A minibinder for a Sphingomonas lysozyme inhibitor

The surface this binder covers is a patch of β-strands bearing valine, methionine and threonine side chains, bordered by acidic loops and an arginine-bearing stretch. It belongs to the membrane-bound lysozyme inhibitor of c-type lysozyme from Sphingomonas. The 91-residue minibinder lays its second and third helices across it. All structures here, and all gains or losses in binding, come from computation and not from experiment.

Target sequence: MPYLPLALIVLTAPVPAQSGATIPAKFRGEWARTLADCRARGGENSAGFTVAADMVVYYEDSDVMQQVRLTDPNTLTYKSKFVSADGEEPSEGTLRLSADGKRMLGSTREEDLIRCPG

Starting binder: SEVEKLLKELEELVEEMRALAEKENVTEEDKKEAKNILKEFFGVYKEFMKTVAEELEKADEEEEAKLEAASDYMFELLMEMIRLRLQVLDS

Predicted complex (target, then binder):
């Protein structure tokens, strides 16, 4: 038998809540399509959002973290409550950073967001 | 100013939600009221964003900094409102 106890594998598979509900600091901040959009955060048609420790905030909606899990140093997945004026519902999603941490990666290159100053 | 008045309205709505969230026995009627408070909050929030955008078009550097600080505070109120809303729901 290998000398590595399979506890590492078991711990990774059945370890829910150890990821917690806090978004790591490297993901936090304001993200926008262009610098011009940074000062218009919360604009109705903005693709941007702001990442705080416990939520991702869009224009009129937010994802409030219930579970956050790093899948690698620059990628996290989450389970959340998605909150709007009309109610709330379970949701899930992924945040992916570029290797240098300056972009939040979208489904396509055109959907990448830049980190706003400040 | 209009920006300050809107921030005060947002603060008052946060305090209304906090009062619901801190009740010993949150009722279903309280949960319905929380939904209405949040809708009103988003109405004031939209007016705030519009007002700030209009004022930024005319702002000098000093006024721009004040508007940015007001927006940062508004954002803290928004996050607190969302946390309180969920606290009411989970009660």
């Amino acid at each position: 038998m290998p000398y590595l106890p399979l506890a590492l594998i078991v711990l990774t598979a059945p370890v829910p809540a150890q990821s917690g509900a806090t978004i790591p600091a490297k993901f936090r901040g304001e993200w926008a399509r262009t610098l011009a959009d940074c000062r218009a955060r919360g604009g109705e048609n903005s693709a941007g959002f702001t990442v705080a420790a416990d939520m991702v905030v869009y224009y009129e909606d937010s994802d409030v973290m219930q579970q956050v899990r790093l899948t690698d140093p620059n990628t996290l997945t989450y389970k959340s409550k998605f909150v709007s004026a009309d109610g709330e519902e379970p949701s899930e999603g992924t945040l992916r950073l570029s290797a240098d941490g300056k972009r939040m990666l979208g489904s396509t290159r055109e959907e990448d967001l830049i980190r706003c100053p400040g | 100013s209009e920006v300050e008045k809107l921030l005060k309205e947002l603060e008052e709505l946060v305090e209304e939600m906090r009062a619901l969230a801190e009740k010993e026995n949150v009722t279903e009627e309280d949960k319905k009221e929380a939904k209405n408070i949040l809708k009103e909050f988003f109405g004031v929030y939209k007016e705030f964003m519009k007002t700030v955008a209009e004022e930024l078009e005319k702002a000098d550097e000093e006024e721009e900094a004040k508007l940015e600080a007001a927006s940062d505070y508004m954002f803290e109120l928004l996050m607190e409102m969302i946390r309180l809303r969920l606290q009411v729901l989970d009660s």

Each mutant is made from, and compared with, the best design so far, called the incumbent.

Glu68→Gln, in the binder's third helix, gives a comparable predicted binder. The glutamate forms a salt bridge with target Arg39, while the neutral glutamine only rests against it. That charge pair seems to contribute little here, and the starting design stays.

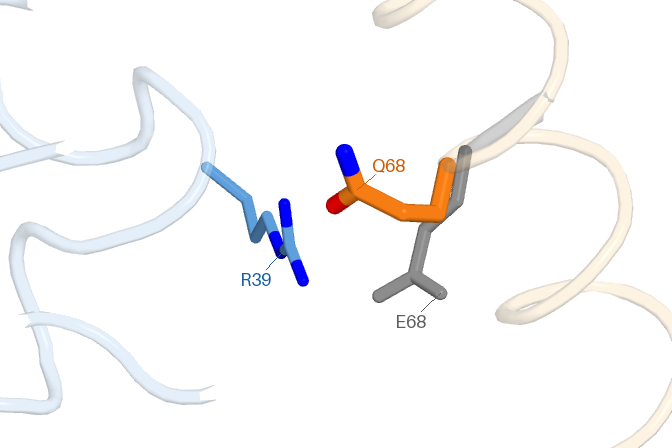
Binder Glu68→Gln beside target Arg39, with the old side chain gray, the new one orange and the target blue. Each close-up shows one of several predicted models, with close polar atoms joined by dashes; the text follows the consensus of the predictions, so the two can differ.

With Glu64→Arg, in the same helix, predicted binding is again about level. The glutamate has no steady partner, whereas the arginine sits near the like charge of target Arg41. Binder Lys35 also loses its hydrogen bond to the backbone of target Asp86. Neither brings an evident penalty, and the change is set aside.

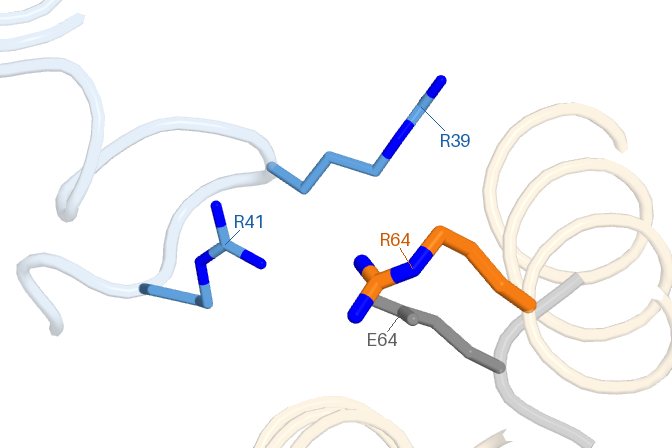
Binder Glu64→Arg with target Arg39 and Arg41.

The Phe42→Tyr mutant, altered in the second helix, is a better predicted binder and becomes the incumbent. Phenylalanine lies against target Glu60 and Ala85. Tyrosine keeps the Glu60 contact and adds a hydrogen bond to that residue's backbone. A ring with a polar group plausibly suits this acidic loop better than a plain hydrocarbon ring.

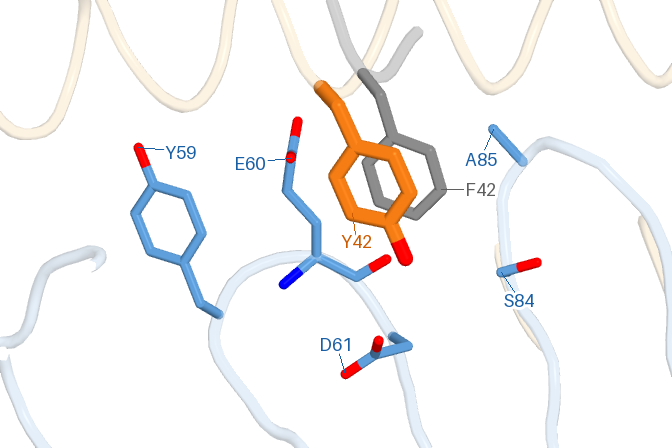
Binder Phe42→Tyr among target Tyr59, Glu60, Asp61, Ser84 and Ala85.

On this background, Glu68→Asp makes no appreciable difference to predicted binding and is not kept. Shorter by one methylene, aspartate gives up the salt bridge to target Arg39 and finds no steady replacement. As with glutamine, that bridge looks dispensable.

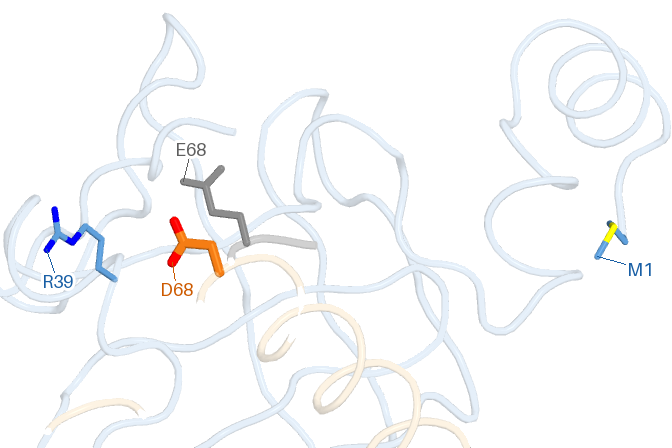
Binder Glu68→Asp with target Met1 and Arg39.

Arg85→Pro, late in the third helix, yields a far poorer predicted binder. In the incumbent, the arginine hydrogen-bonds to the backbone of target Ser84 and Ala85; the mutant cannot be placed reliably on the target at all. Proline cannot make those bonds and also lacks the amide hydrogen a helix needs, so damage to the helix may share the blame.

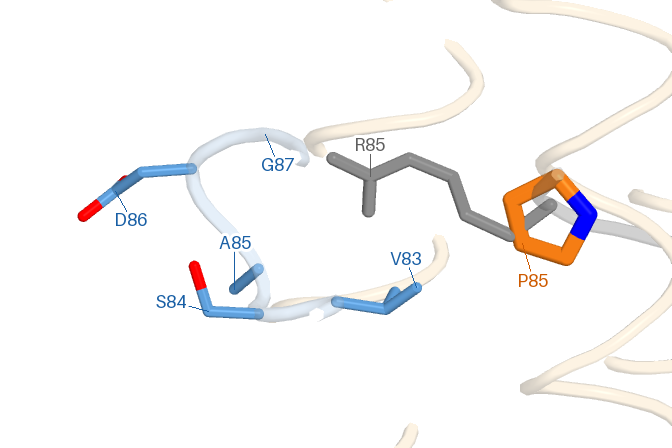
Binder Arg85→Pro, laid onto the earlier pose, beside target Val83 through Gly87.

Phe75→Met, midway along the third helix, produces a better predicted binder, which takes over as incumbent. The phenylalanine only grazes target Thr50 and Val57, while methionine settles against both, perhaps because a flexible chain fits the strands more closely than a rigid ring. Elsewhere, binder Val52 meets target Ala40, and binder Glu64 and Glu68 form salt bridges with target Arg41, so the benefit may extend beyond the local fit.

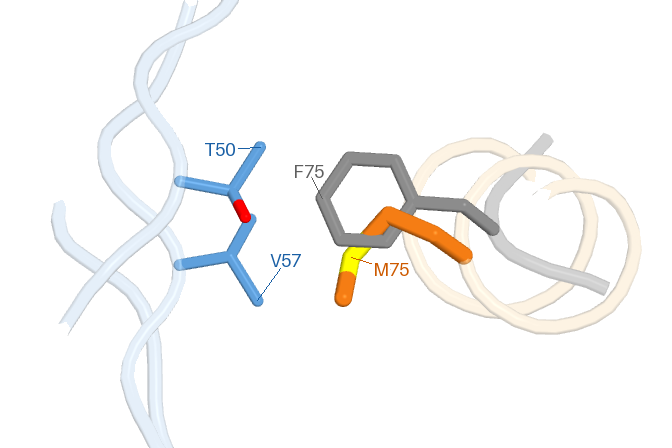
Binder Phe75→Met with target Thr50 and Val57.

Lys39→Ile, in the second helix, leaves predicted binding much as it was. Either side chain merely brushes target Ala85, so a hydrophobic residue probably has little to bury here. Nearby contacts shuffle, with binder Lys35 trading its backbone hydrogen bond to target Asp86 for a salt bridge, but the incumbent stands.

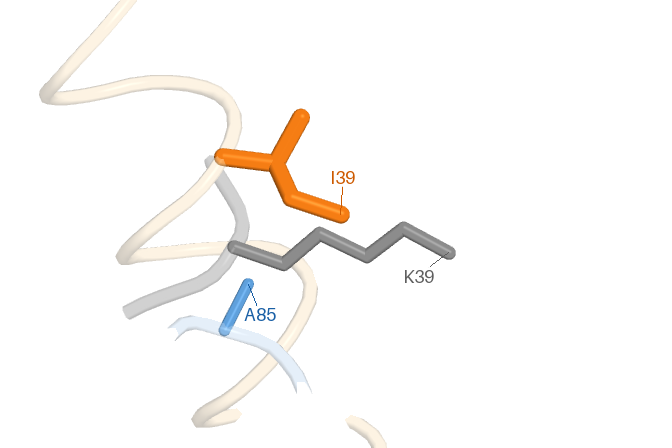
Binder Lys39→Ile beside target Ala85.

The Met79→Tyr mutant is about as good a predicted binder as the incumbent, which stays. From the third helix, methionine covers target Met55 and Val57; tyrosine covers both and reaches target Ala52 too. The site appears to have room for a ring, though the extra contact brings no clear reward.

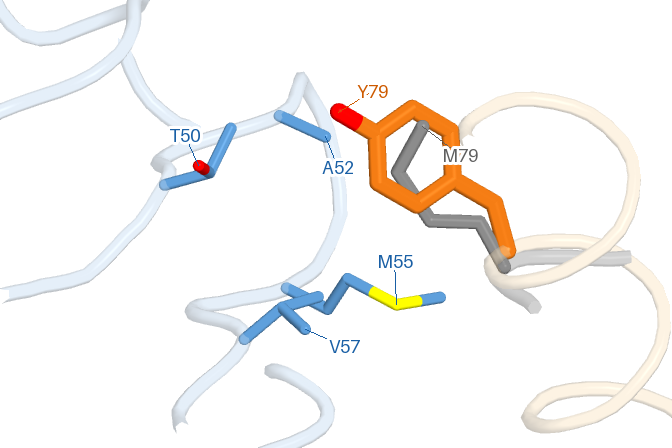
Binder Met79→Tyr with target Thr50, Ala52, Met55 and Val57.

At the same position, Met79→Pro gives a much poorer predicted binder. Proline still touches target Met55 but loses Val57. Binder Val52, Glu64 and Asp72 also lose their respective contacts with target Ala40, Arg41 and Arg39. Such distant losses suggest that proline distorts the helix or shifts how the binder sits.

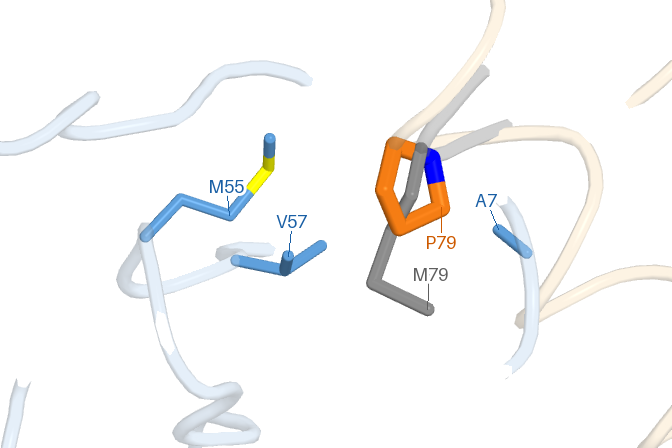
Binder Met79→Pro, with the old binder laid onto the new pose, near target Ala7, Met55 and Val57.

Met49→Phe, in the second helix, results in a similar predicted binder and is not carried forward. Methionine contacts target Ala40 and Tyr59, and phenylalanine retains only Ala40. The position seems to accept either large hydrophobic side chain.

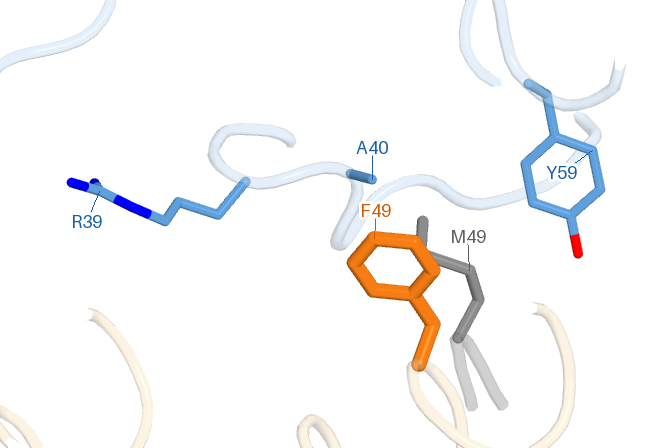
Binder Met49→Phe with target Arg39, Ala40 and Tyr59.

Predicted binding also holds steady with Ser71→Thr, in the third helix. Serine hardly reaches target Arg39 and Ala40, while threonine, with its added methyl, leans on Arg39. Binder Lys39 gains a salt bridge to target Asp86, but binder Val52 parts from target Ala40. Gains and losses may cancel, and serine stays.

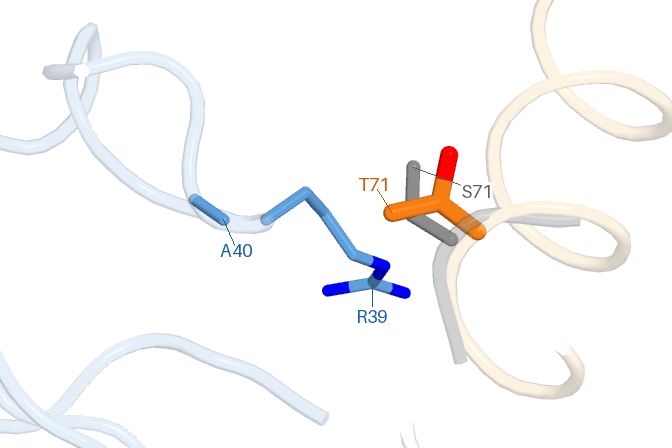
Binder Ser71→Thr beside target Arg39 and Ala40.

The Met75→Ser mutant is a poorer predicted binder. Where methionine lies on target Thr50 and Val57, the small, polar serine makes no lasting contact. Taken with the phenylalanine result, this suggests that the position needs both nonpolar reach and a shape that fits.

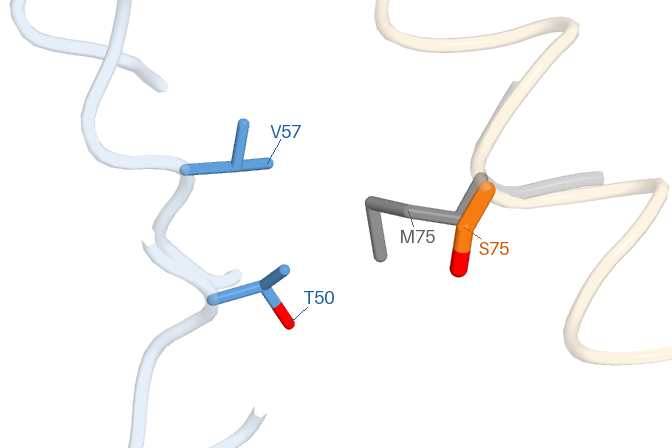
Binder Met75→Ser with target Thr50 and Val57.

Tyr42→His gives a predicted binder on a par with the incumbent, so tyrosine remains. In the incumbent, tyrosine rests on target Glu60 and Ala85; histidine keeps only Glu60. Histidine does about as well without a hydrogen bond to that residue, so the earlier gain over phenylalanine may reflect ring polarity more than one particular bond.

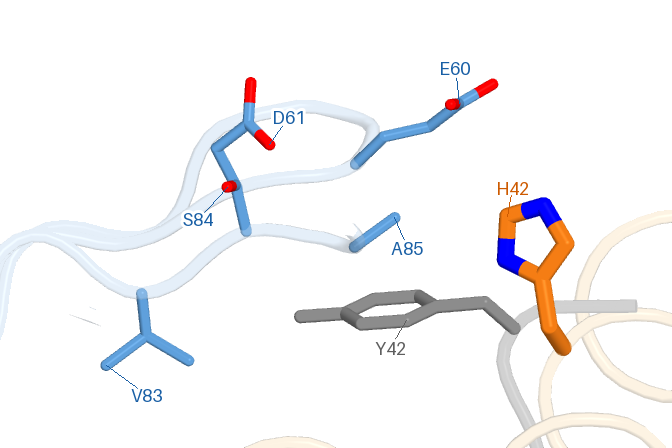
Binder Tyr42→His among target Glu60, Asp61, Val83, Ser84 and Ala85.

Near the binder's C-terminus, Leu89→His makes neither a better nor a poorer predicted binder. Both residues lie against target Glu88, and histidine adds a hydrogen bond to it. Contacts lost elsewhere, with target Asp86, Ala40 and Arg39, may offset that bond. Leucine is retained.

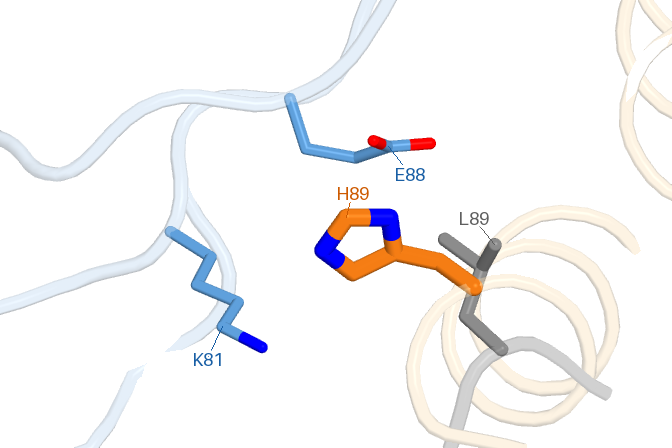
Binder Leu89→His with target Lys81 and Glu88.

Met79→Asp leaves a far poorer predicted binder. Methionine's packing on target Met55 and Val57 gives way to a complex with no trustworthy arrangement. A short, charged side chain is probably costly to bury on this nonpolar patch, and nearby target Asp54 may repel it.

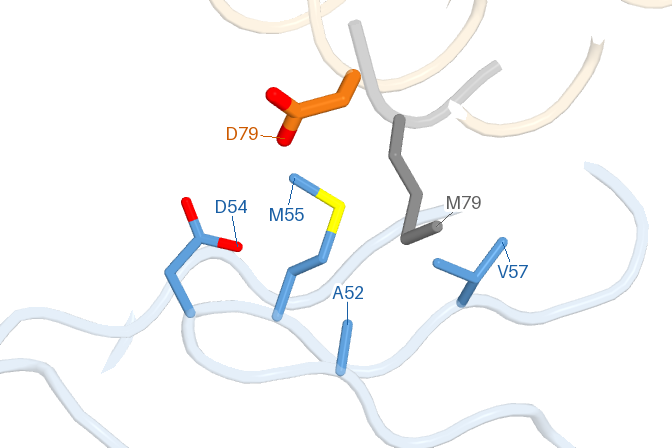
Binder Met79→Asp with target Ala52, Asp54, Met55 and Val57.

Glu68→Asp, now made alongside binder Met75, gives a better predicted binder and is kept. Both acids lie against target Arg39 and form a salt bridge with target Arg41; the only new contact is binder Ser71 settling on Arg39. The shorter side chain may let the helix sit closer, though the contacts do not fully explain the gain. The same change was neutral when the glutamate paired with Arg39, so its value appears to depend on the background.

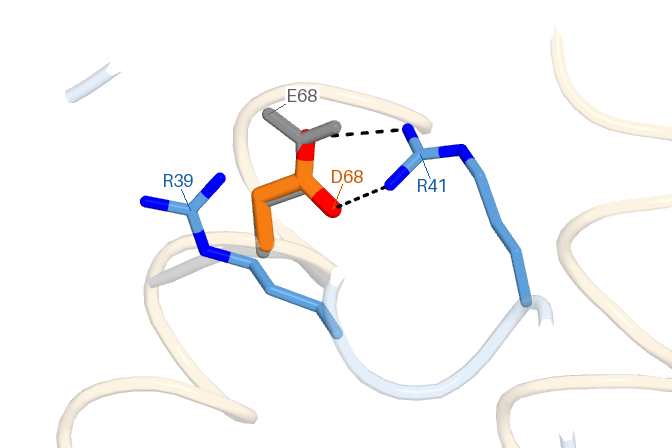
Binder Glu68→Asp with target Arg39 and Arg41.

The best design overall carries Phe42→Tyr, Phe75→Met and Glu68→Asp, and is a far better predicted binder than the start.

Final binder: SEVEKLLKELEELVEEMRALAEKENVTEEDKKEAKNILKEFYGVYKEFMKTVAEELEKADEEEEAKLDAASDYMMELLMEMIRLRLQVLDS

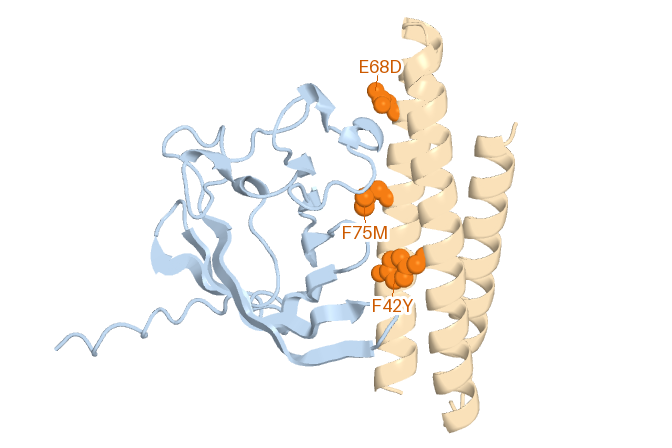
The whole final complex, with the target pale blue, the binder pale orange and side chains that differ from the start as orange spheres.

Against this target, the predictions favor an unbroken helix that presents nonpolar side chains to the strands. Binder Met75, Leu78, Met79, Ile82 and Leu86 together cover target Thr50, Met55, Val57, Val64 and Val83. Position 75 does best with methionine among the residues tried, while position 79 accepts methionine or tyrosine.

Around that core, they favor a polar ring at binder position 42, against target Glu60, and, with Met75 present, aspartate at binder position 68, beside target Arg39 and Arg41. Modelled salt bridges also join binder Lys46, Asp72, Arg83 and Asp90 to target Glu60, Arg39, Asp54 and Lys81, respectively, although no mutant alters those binder residues. The changes tried at binder positions 39, 49, 64, 71 and 89 matter little. What the predictions disfavor is serine at 75 and, most strongly, aspartate at 79 or proline at 79 or 85.